Side-chain recognition of a GntR family regulator by an antibody Fv

The surface covered by this antibody was a patch of helices and loops on a GntR family transcriptional regulator from Solobacterium. It combined nonpolar side chains, exposed backbone and charges of both signs.

Target sequence: MSWEFRSDQAIYPQLVSIIKRRIVTGVYPAGSKLPSVRELAEESGVNPNTMQRALTGLEQEGLVYTQRTAGRFVSEDKSMLDGIKNEEAKSLTEGYYAKLKKLGYSKAEMIDFINMQGEE

Starting Fv: VH: QVQLQESGPGLVKPSQTLSLTCSFSGFSISSSDTLSGWIRQPSGKGLEWLAHIFSSGNTYYNPSLKSRLTISKDTSKNQVSLKITSVTAADTAVYFCARQDFERFGFDSWGQGTLVTVSS VL: DIQMTQSTSSLSASVGDRVTITCRASQSVDNLLNWYQQKPGKAVKLLIYWASDLQSGVPSRFSGSGSGTDYTLTISSLQQEDFATYFCQQSFISPFTFGQGTKLEIK

Predicted structure:
Amino acid sequence: MSWEFRSDQAIYPQLVSIIKRRIVTGVYPAGSKLPSVRELAEESGVNPNTMQRALTGLEQEGLVYTQRTAGRFVSEDKSMLDGIKNEEAKSLTEGYYAKLKKLGYSKAEMIDFINMQGEE
Amino acid sequence: QVQLQESGPGLVKPSQTLSLTCSFSGFSISSSDTLSGWIRQPSGKGLEWLAHIFSSGNTYYNPSLKSRLTISKDTSKNQVSLKITSVTAADTAVYFCARQDFERFGFDSWGQGTLVTVSS
Amino acid sequence: DIQMTQSTSSLSASVGDRVTITCRASQSVDNLLNWYQQKPGKAVKLLIYWASDLQSGVPSRFSGSGSGTDYTLTISSLQQEDFATYFCQQSFISPFTFGQGTKLEIK
Repeated sequence: MSWEFRSDQAIYPQLVSIIKRRIVTGVYPAGSKLPSVRELAEESGVNPNTMQRALTGLEQEGLVYTQRTAGRFVSEDKSMLDGIKNEEAKSLTEGYYAKLKKLGYSKAEMIDFINMQGEE
Repeated sequence: QVQLQESGPGLVKPSQTLSLTCSFSGFSISSSDTLSGWIRQPSGKGLEWLAHIFSSGNTYYNPSLKSRLTISKDTSKNQVSLKITSVTAADTAVYFCARQDFERFGFDSWGQGTLVTVSS
Repeated sequence: DIQMTQSTSSLSASVGDRVTITCRASQSVDNLLNWYQQKPGKAVKLLIYWASDLQSGVPSRFSGSGSGTDYTLTISSLQQEDFATYFCQQSFISPFTFGQGTKLEIK
């Protein structure tokens, strides 16, 4: 699984953002066991101490939990995870609408732009 | 007692491939907690990290050299190897292999280095 | 890549002196910073890891400090055998980059 970090931005926030996005999009499914700190650190190239700090922070936010001898798991609360994902989608949509409205586009034209993106 | 020994050609002609081997004793490169790497030092200059390989087989390369580098391991021989393609005079350096505890330490064991000269 | 800068390329000191060598990272490396000693004809030696932890077998006159982007190596009472070049290196994220080194010359 690939990890892409921009070197012109702080690495730690990017690390946390990537893991959080994987959780809320289901790349790491709700209730599933996460890869170990060692595995995640090897995959990402990030020091295991930094990875441990990121996972501890996500646990404080409630996105992961620890079972003492079994490891770390993604939260089983799908409603909470979907809520986080939906808030991000809402925020992005508001930004898109506001910026294009300032350029003078109608809602219909904005929808047409979205339809054009399906081409890859 | 962990010991590392580099083996290399001494002299390589421009445009050829440089091949280096690091032999480990007192330590198994298949240990799950370690990585093995290559660092070089041109005469009178600083240390340049080239690549590392984990016991898992995951690899990382210095981005400025990535297209020319290949790191590999042979666990049956307890060896790690580095190849550098299309060498030039800029590749003249002392080449070190080193070991790092993945989770806790810097490069805590180094070979003595082997000089490689790229010359017509 | 994270750039590691040692602003002093060489310095001179006398036996018994307290010596400080500095290292600056282009962004925070969360104390994942190591110090190495290199002498001609010898294997490179790890002195300090995790900014301040002394490697086994390293004399107690060596110490490390710092956080975030700014780190220091201190030799509390310089000995004749401490003539060497000293490198910092971050172990926060690959590629594990080194500072350019500080050569310590004993007078």

Residues are numbered sequentially along each chain, without an antibody numbering scheme. Near the target's amino terminus, F5, I11 and Y12 offered nonpolar surface. One helix presented R38, A41 and E42, and a loop through G45, V46 and N47 led into another helix bearing P48, N49, T50 and R53. The heavy chain lay mainly over the R38 helix, and the light chain over the loop, the following helix and the amino-terminal segment.

Every structure and binding outcome here was computed, and none was measured. Each mutant was built on the best design so far, the incumbent, and compared with it.

1. For binding to the target, light-chain W50->Q + S91->Y was predicted to be strongly detrimental. W50, in CDR-L2, had rested against target N49, while the backbone of S91, in CDR-L3, had hydrogen-bonded to target N47. The mutant could not be placed reliably on the target. Glutamine lacks the broad face of an indole, and tyrosine may have crowded a close backbone approach, but the two effects could not be separated. The starting design remained the incumbent.

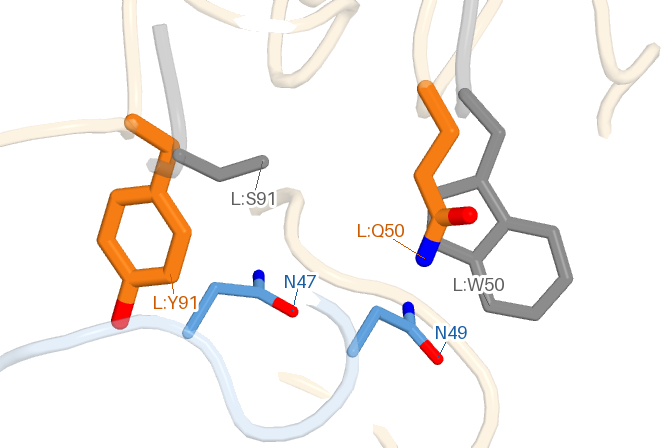
Light-chain W50->Q + S91->Y is laid onto the incumbent's pose near target N47 and N49, with old side chains gray, new ones orange and target residues blue. Each close-up shows one of several predicted models, with close polar atoms joined by dashes; the discussion ignores those that don't recur across predictions.

2. With heavy-chain N58->K and light-chain Q27->M + I93->N + F96->V, the complex was expected to form far less readily. Heavy-chain N58 had hydrogen-bonded to target E42, and light-chain Q27 to the backbone of target I11. In CDR-L3, I93 had nestled against target F5, I11 and V46, whereas F96 only grazed G45. No dependable model of the complex emerged. Placing a polar amide in the nonpolar cluster around position 93 was one plausible cause among the four mutations, none of which was kept.

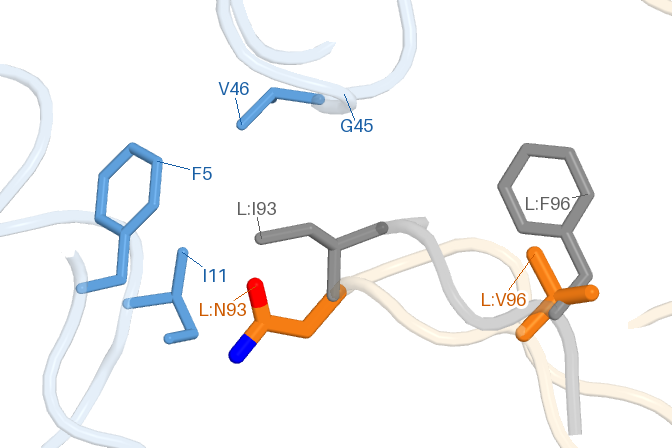
Light-chain I93->N + F96->V is superimposed on the incumbent's pose with target F5, I11, G45 and V46.

3. When light-chain F92->H was made, predicted binding went down sharply. This CDR-L3 phenylalanine had pressed its ring against target I11 and T50 while its backbone paired with that of N47. The mutant's placement was uncertain. Histidine retains a flat ring but is smaller and more polar, which suggested that the site favored a nonpolar partner. F92 stayed.

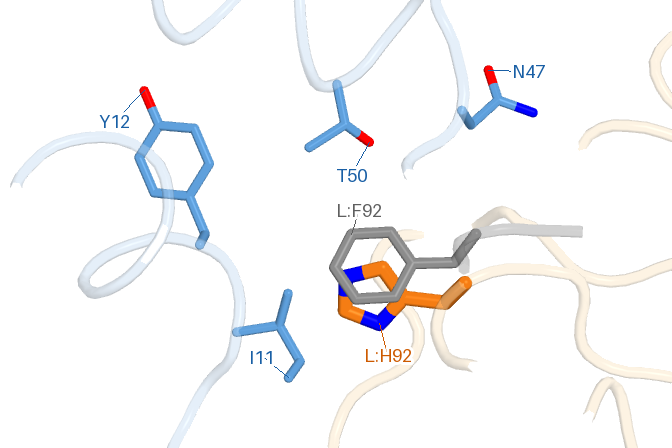
Light-chain F92->H is laid onto the incumbent's pose among target I11, Y12, N47 and T50.

4. When light-chain L32->A was applied, the modelled association strengthened greatly. Leucine and alanine both touched target N47 from this CDR-L1 position, so trimming the side chain preserved the contact. Nearby, light-chain S91 gained a hydrogen bond to N47 in addition to the one made by its backbone. The smaller residue probably let the target asparagine settle more closely against CDR-L3. This mutant became the incumbent.

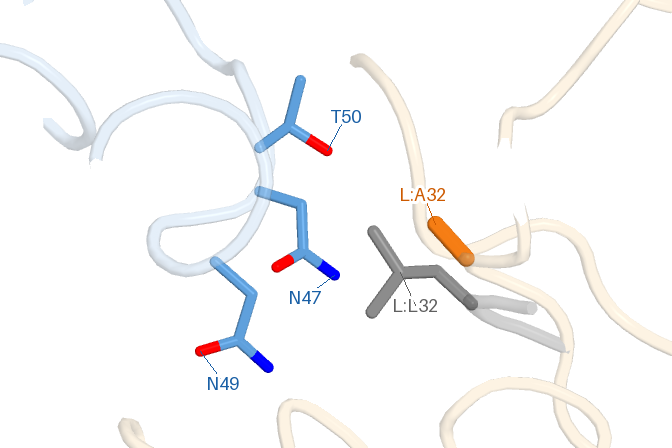
Light-chain L32->A is shown with target N47, N49 and T50.

5. Heavy-chain F102->P, assessed against the target, gave a large loss in predicted affinity. In the incumbent, this CDR-H3 ring had lain against target R38 and P48, and with proline no convincing binding arrangement was found. Proline offers much less surface, restricts the backbone and removes an amide hydrogen, so lost packing, a distorted loop or both could have been responsible. The mutation was dropped.

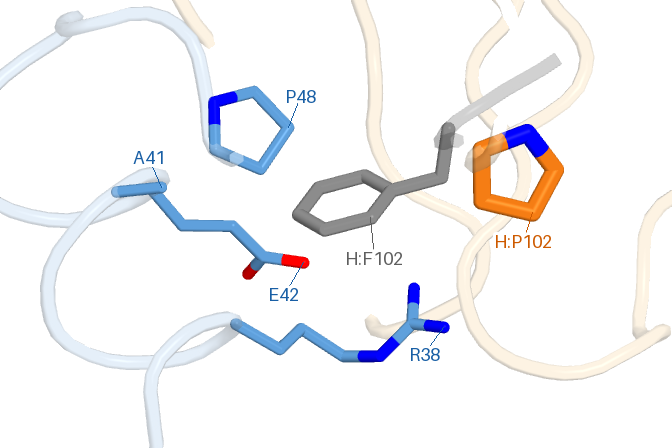
Heavy-chain F102->P is superimposed on the incumbent's pose beside target R38, A41, E42 and P48.

6. Heavy-chain Y60->F + F102->W was computed to be beneficial for binding. Y60, in CDR-H2, had touched target G45 and hydrogen-bonded to the backbone of E42, E43 and G45. Phenylalanine gave up those bonds and lay against target E42, S44 and G45. At position 102, tryptophan kept the contacts with target R38 and P48 and added A41 and E42. Wider coverage of the helix may have outweighed the lost hydrogen bonds, although neither mutation was tested alone. Both were carried forward.

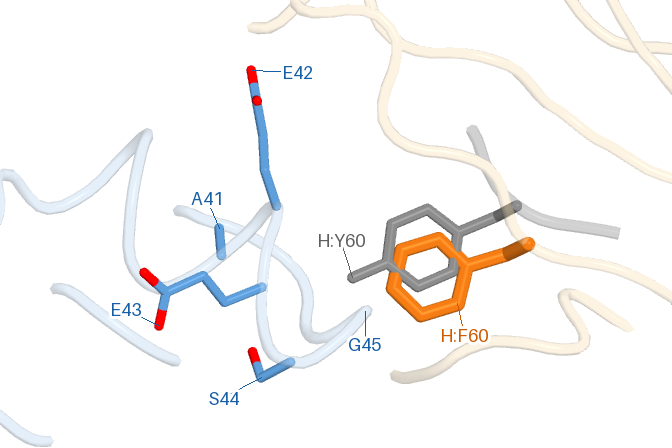
Heavy-chain Y60->F is shown along target A41, E42, E43, S44 and G45.

7. After heavy-chain N58->K + W102->E and light-chain Q27->H + F92->Y, the complex was predicted to form much less readily. Heavy-chain N58 had only skimmed target E42 and E43, but W102 had covered R38, A41, E42 and P48. Light-chain Q27 had touched target I11 and bonded to the backbone of S7, Q9 and I11, while the F92 ring had met I11, Y12 and T50. The new contacts could not be modelled with confidence. Lysine near target E42 and glutamate near R38 looked complementary in charge, yet any attraction apparently failed to offset the other effects, possibly including loss of the indole's packing. The incumbent was retained.

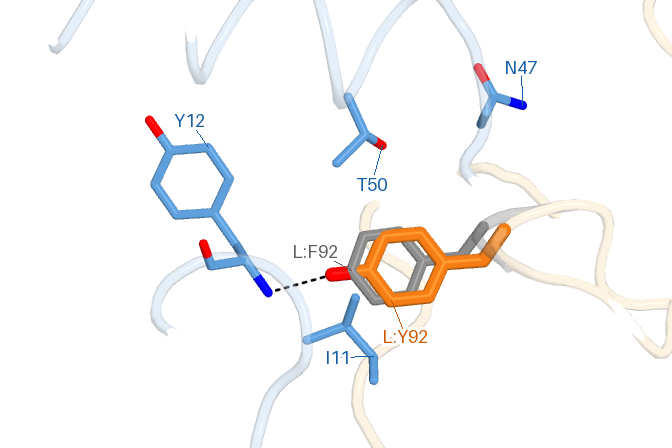
Light-chain F92->Y is shown with target I11, Y12, N47 and T50.

8. When light-chain F92->H was made in the current incumbent, computed binding fell steeply. This time the contacts could be inspected. Histidine still touched target I11 and T50 and preserved the backbone pairing with N47, but it no longer packed against Y12. Elsewhere, the backbone hydrogen bond from heavy-chain S32 to target R38 disappeared. The same result in two backgrounds supported the inference that a polar ring suited this site poorly, even with most contacts intact. The mutation was again set aside.

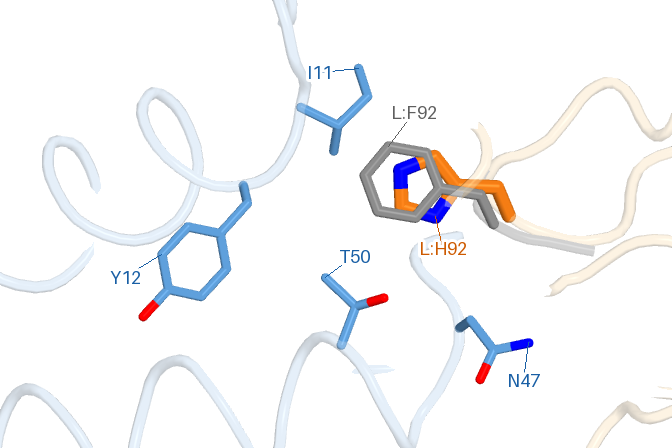
Light-chain F92->H is shown among target I11, Y12, N47 and T50.

9. With heavy-chain S32->E + F60->L and light-chain Q27->L + F92->L applied, the hold on the target was expected to strengthen. Heavy-chain E32, in CDR-H1, kept the backbone hydrogen bond to target R38. Its charge may have complemented the arginine, though it formed no salt bridge. Heavy-chain L60 retained packing only against target G45. Light-chain L27, in CDR-L1, exchanged the glutamine's hydrogen bonds and I11 contact for packing against target D8 and Q9. Light-chain L92 kept target I11, T50 and the backbone pairing with N47, but lost Y12 just as histidine had. Thus neither an aromatic ring at 92 nor its contact with Y12 was indispensable in this combination. All four mutations entered the incumbent, and none could be credited individually.

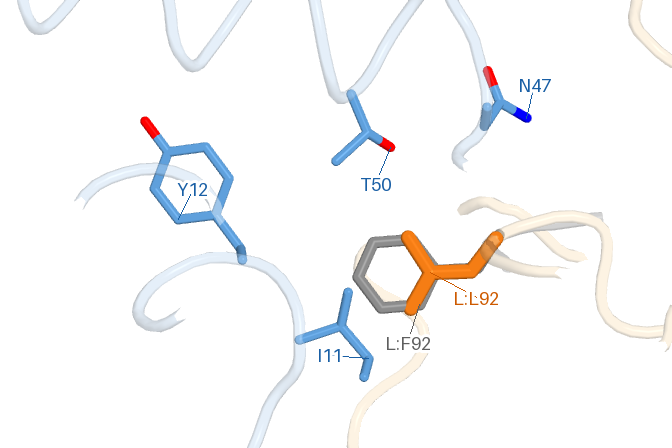
Light-chain F92->L is shown beside target I11, Y12, N47 and T50.

10. Heavy-chain S56->F produced a large loss in modelled affinity. This CDR-H2 serine had hydrogen-bonded to target E42, whereas phenylalanine made only glancing contact with it. The mutation probably deprived the carboxylate of a well-placed donor and supplied bulk that found little to pack against. S56 was retained.

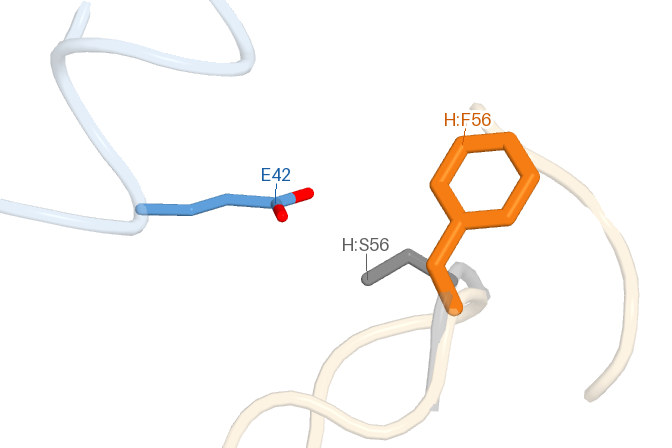
Heavy-chain S56->F is shown next to target E42.

11. For predicted binding, light-chain S91->T was essentially neutral. Threonine reproduced both the backbone and side-chain hydrogen bonds that serine had made to target N47. It preserved the hydroxyl, and its extra methyl group was apparently accommodated without benefit. The incumbent kept serine.

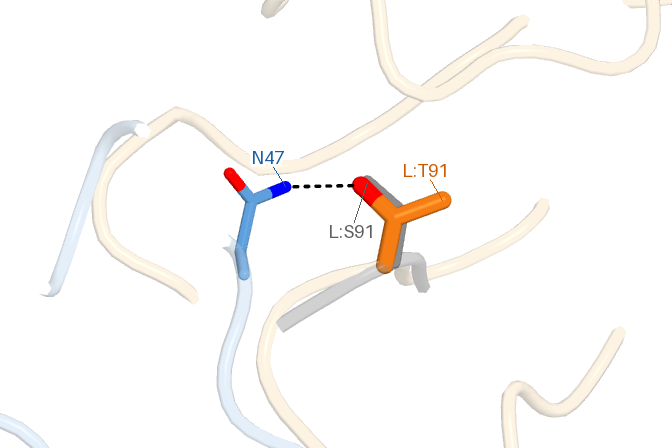
Light-chain S91->T is shown with target N47.

12. With light-chain I93->G, the complex was expected to form less readily. Isoleucine had fitted against target F5, I11 and V46, while glycine merely brushed I11, G45 and V46. Removing the side chain likely left that nonpolar cluster poorly covered, and may also have loosened CDR-L3. I93 stayed in place.

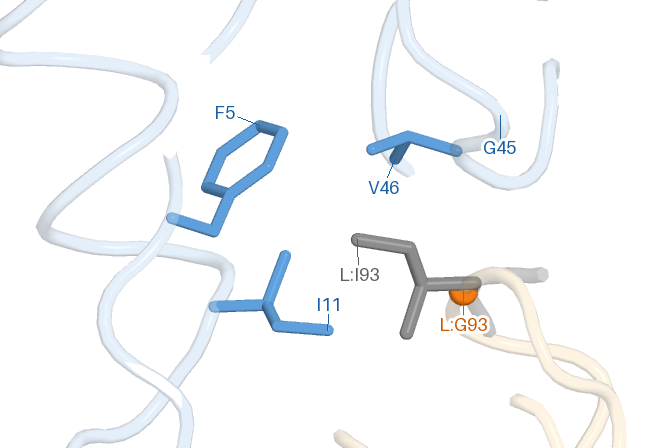
Light-chain I93->G is shown with target F5, I11, G45 and V46.

13. When heavy-chain N58->Y + light-chain D30->Q was made, predicted binding went down. Tyrosine replaced the asparagine's hydrogen bond to target E42 with packing against E42 and E43. In CDR-L1, D30 had formed a salt bridge with target R53 in the starting design but by now scarcely reached R53 or Y12, and glutamine leaned on Y12. The added packing may not have repaid the lost hydrogen bond or negative charge, though the cost could not be assigned to either mutation. Neither was adopted.

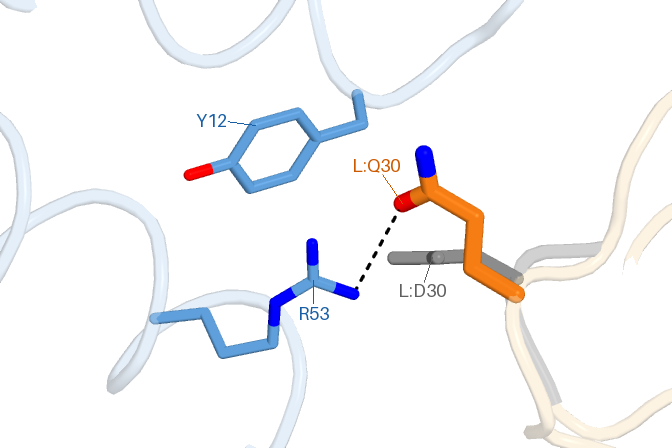
Light-chain D30->Q is shown near target Y12 and R53.

14. When heavy-chain F54->Y was applied, the computed strength of association persisted nearly unchanged. Both rings rested against target E42 from CDR-H2. The added hydroxyl gained no hydrogen bond to the target, suggesting that the shared ring supplied the useful contact. The incumbent kept F54.

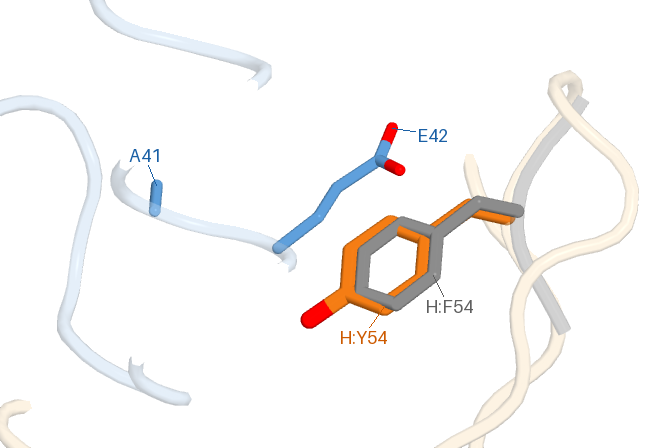
Heavy-chain F54->Y is shown beside target A41 and E42.

The best design overall was mutant 9, which had a confidently modelled interface and was predicted to bind far better than the starting Fv. Relative to the start, it carried heavy-chain S32->E + Y60->L + F102->W and light-chain Q27->L + L32->A + F92->L.

Final Fv: VH: QVQLQESGPGLVKPSQTLSLTCSFSGFSISSEDTLSGWIRQPSGKGLEWLAHIFSSGNTLYNPSLKSRLTISKDTSKNQVSLKITSVTAADTAVYFCARQDWERFGFDSWGQGTLVTVSS VL: DIQMTQSTSSLSASVGDRVTITCRASLSVDNALNWYQQKPGKAVKLLIYWASDLQSGVPSRFSGSGSGTDYTLTISSLQQEDFATYFCQQSLISPFTFGQGTKLEIK

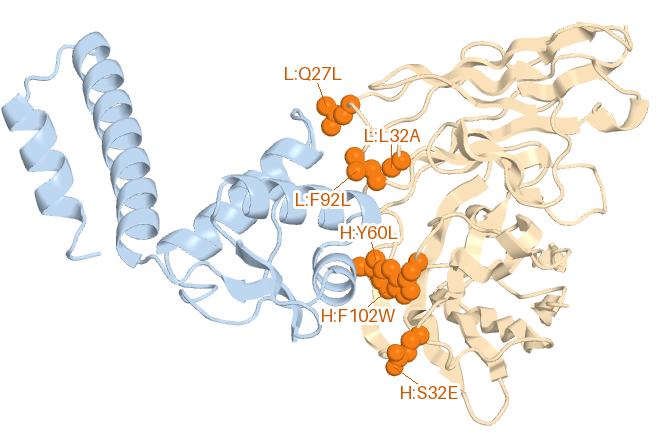
The whole final complex is shown with the target pale blue, the binder pale orange and the side chains that differ from the start as orange spheres.

Taken together, the predictions favored a binder that closely followed the target's G45 to N47 loop and covered the nonpolar surface beside it. The backbones of light-chain 91, 92 and 94 hydrogen-bonded to that loop. Around target N47, alanine was preferred to leucine at light-chain 32, and either serine or threonine served at 91. Nonpolar side chains suited light-chain 92 and 93, with leucine or phenylalanine facing target I11 and T50, and isoleucine facing F5, I11 and V46.

Along the target's R38 helix, the predictions favored a large aromatic residue at heavy-chain 102 and compact hydrogen-bond donors toward E42 at heavy-chain 56 and, less certainly, 58. Heavy-chain 54 accepted phenylalanine or tyrosine, while heavy-chain 60 and light-chain 27 accepted leucine in combination with other mutations. The final model also paired heavy-chain D33 with target R38 in a salt bridge, heavy-chain F105 with N47 and P48, and both light-chain W50 and the backbone of heavy-chain E103 with N49, though none of these was tested alone. The clearest choices to avoid for predicted binding were histidine at light-chain 92, glycine at light-chain 93, proline at heavy-chain 102 and phenylalanine at heavy-chain 56.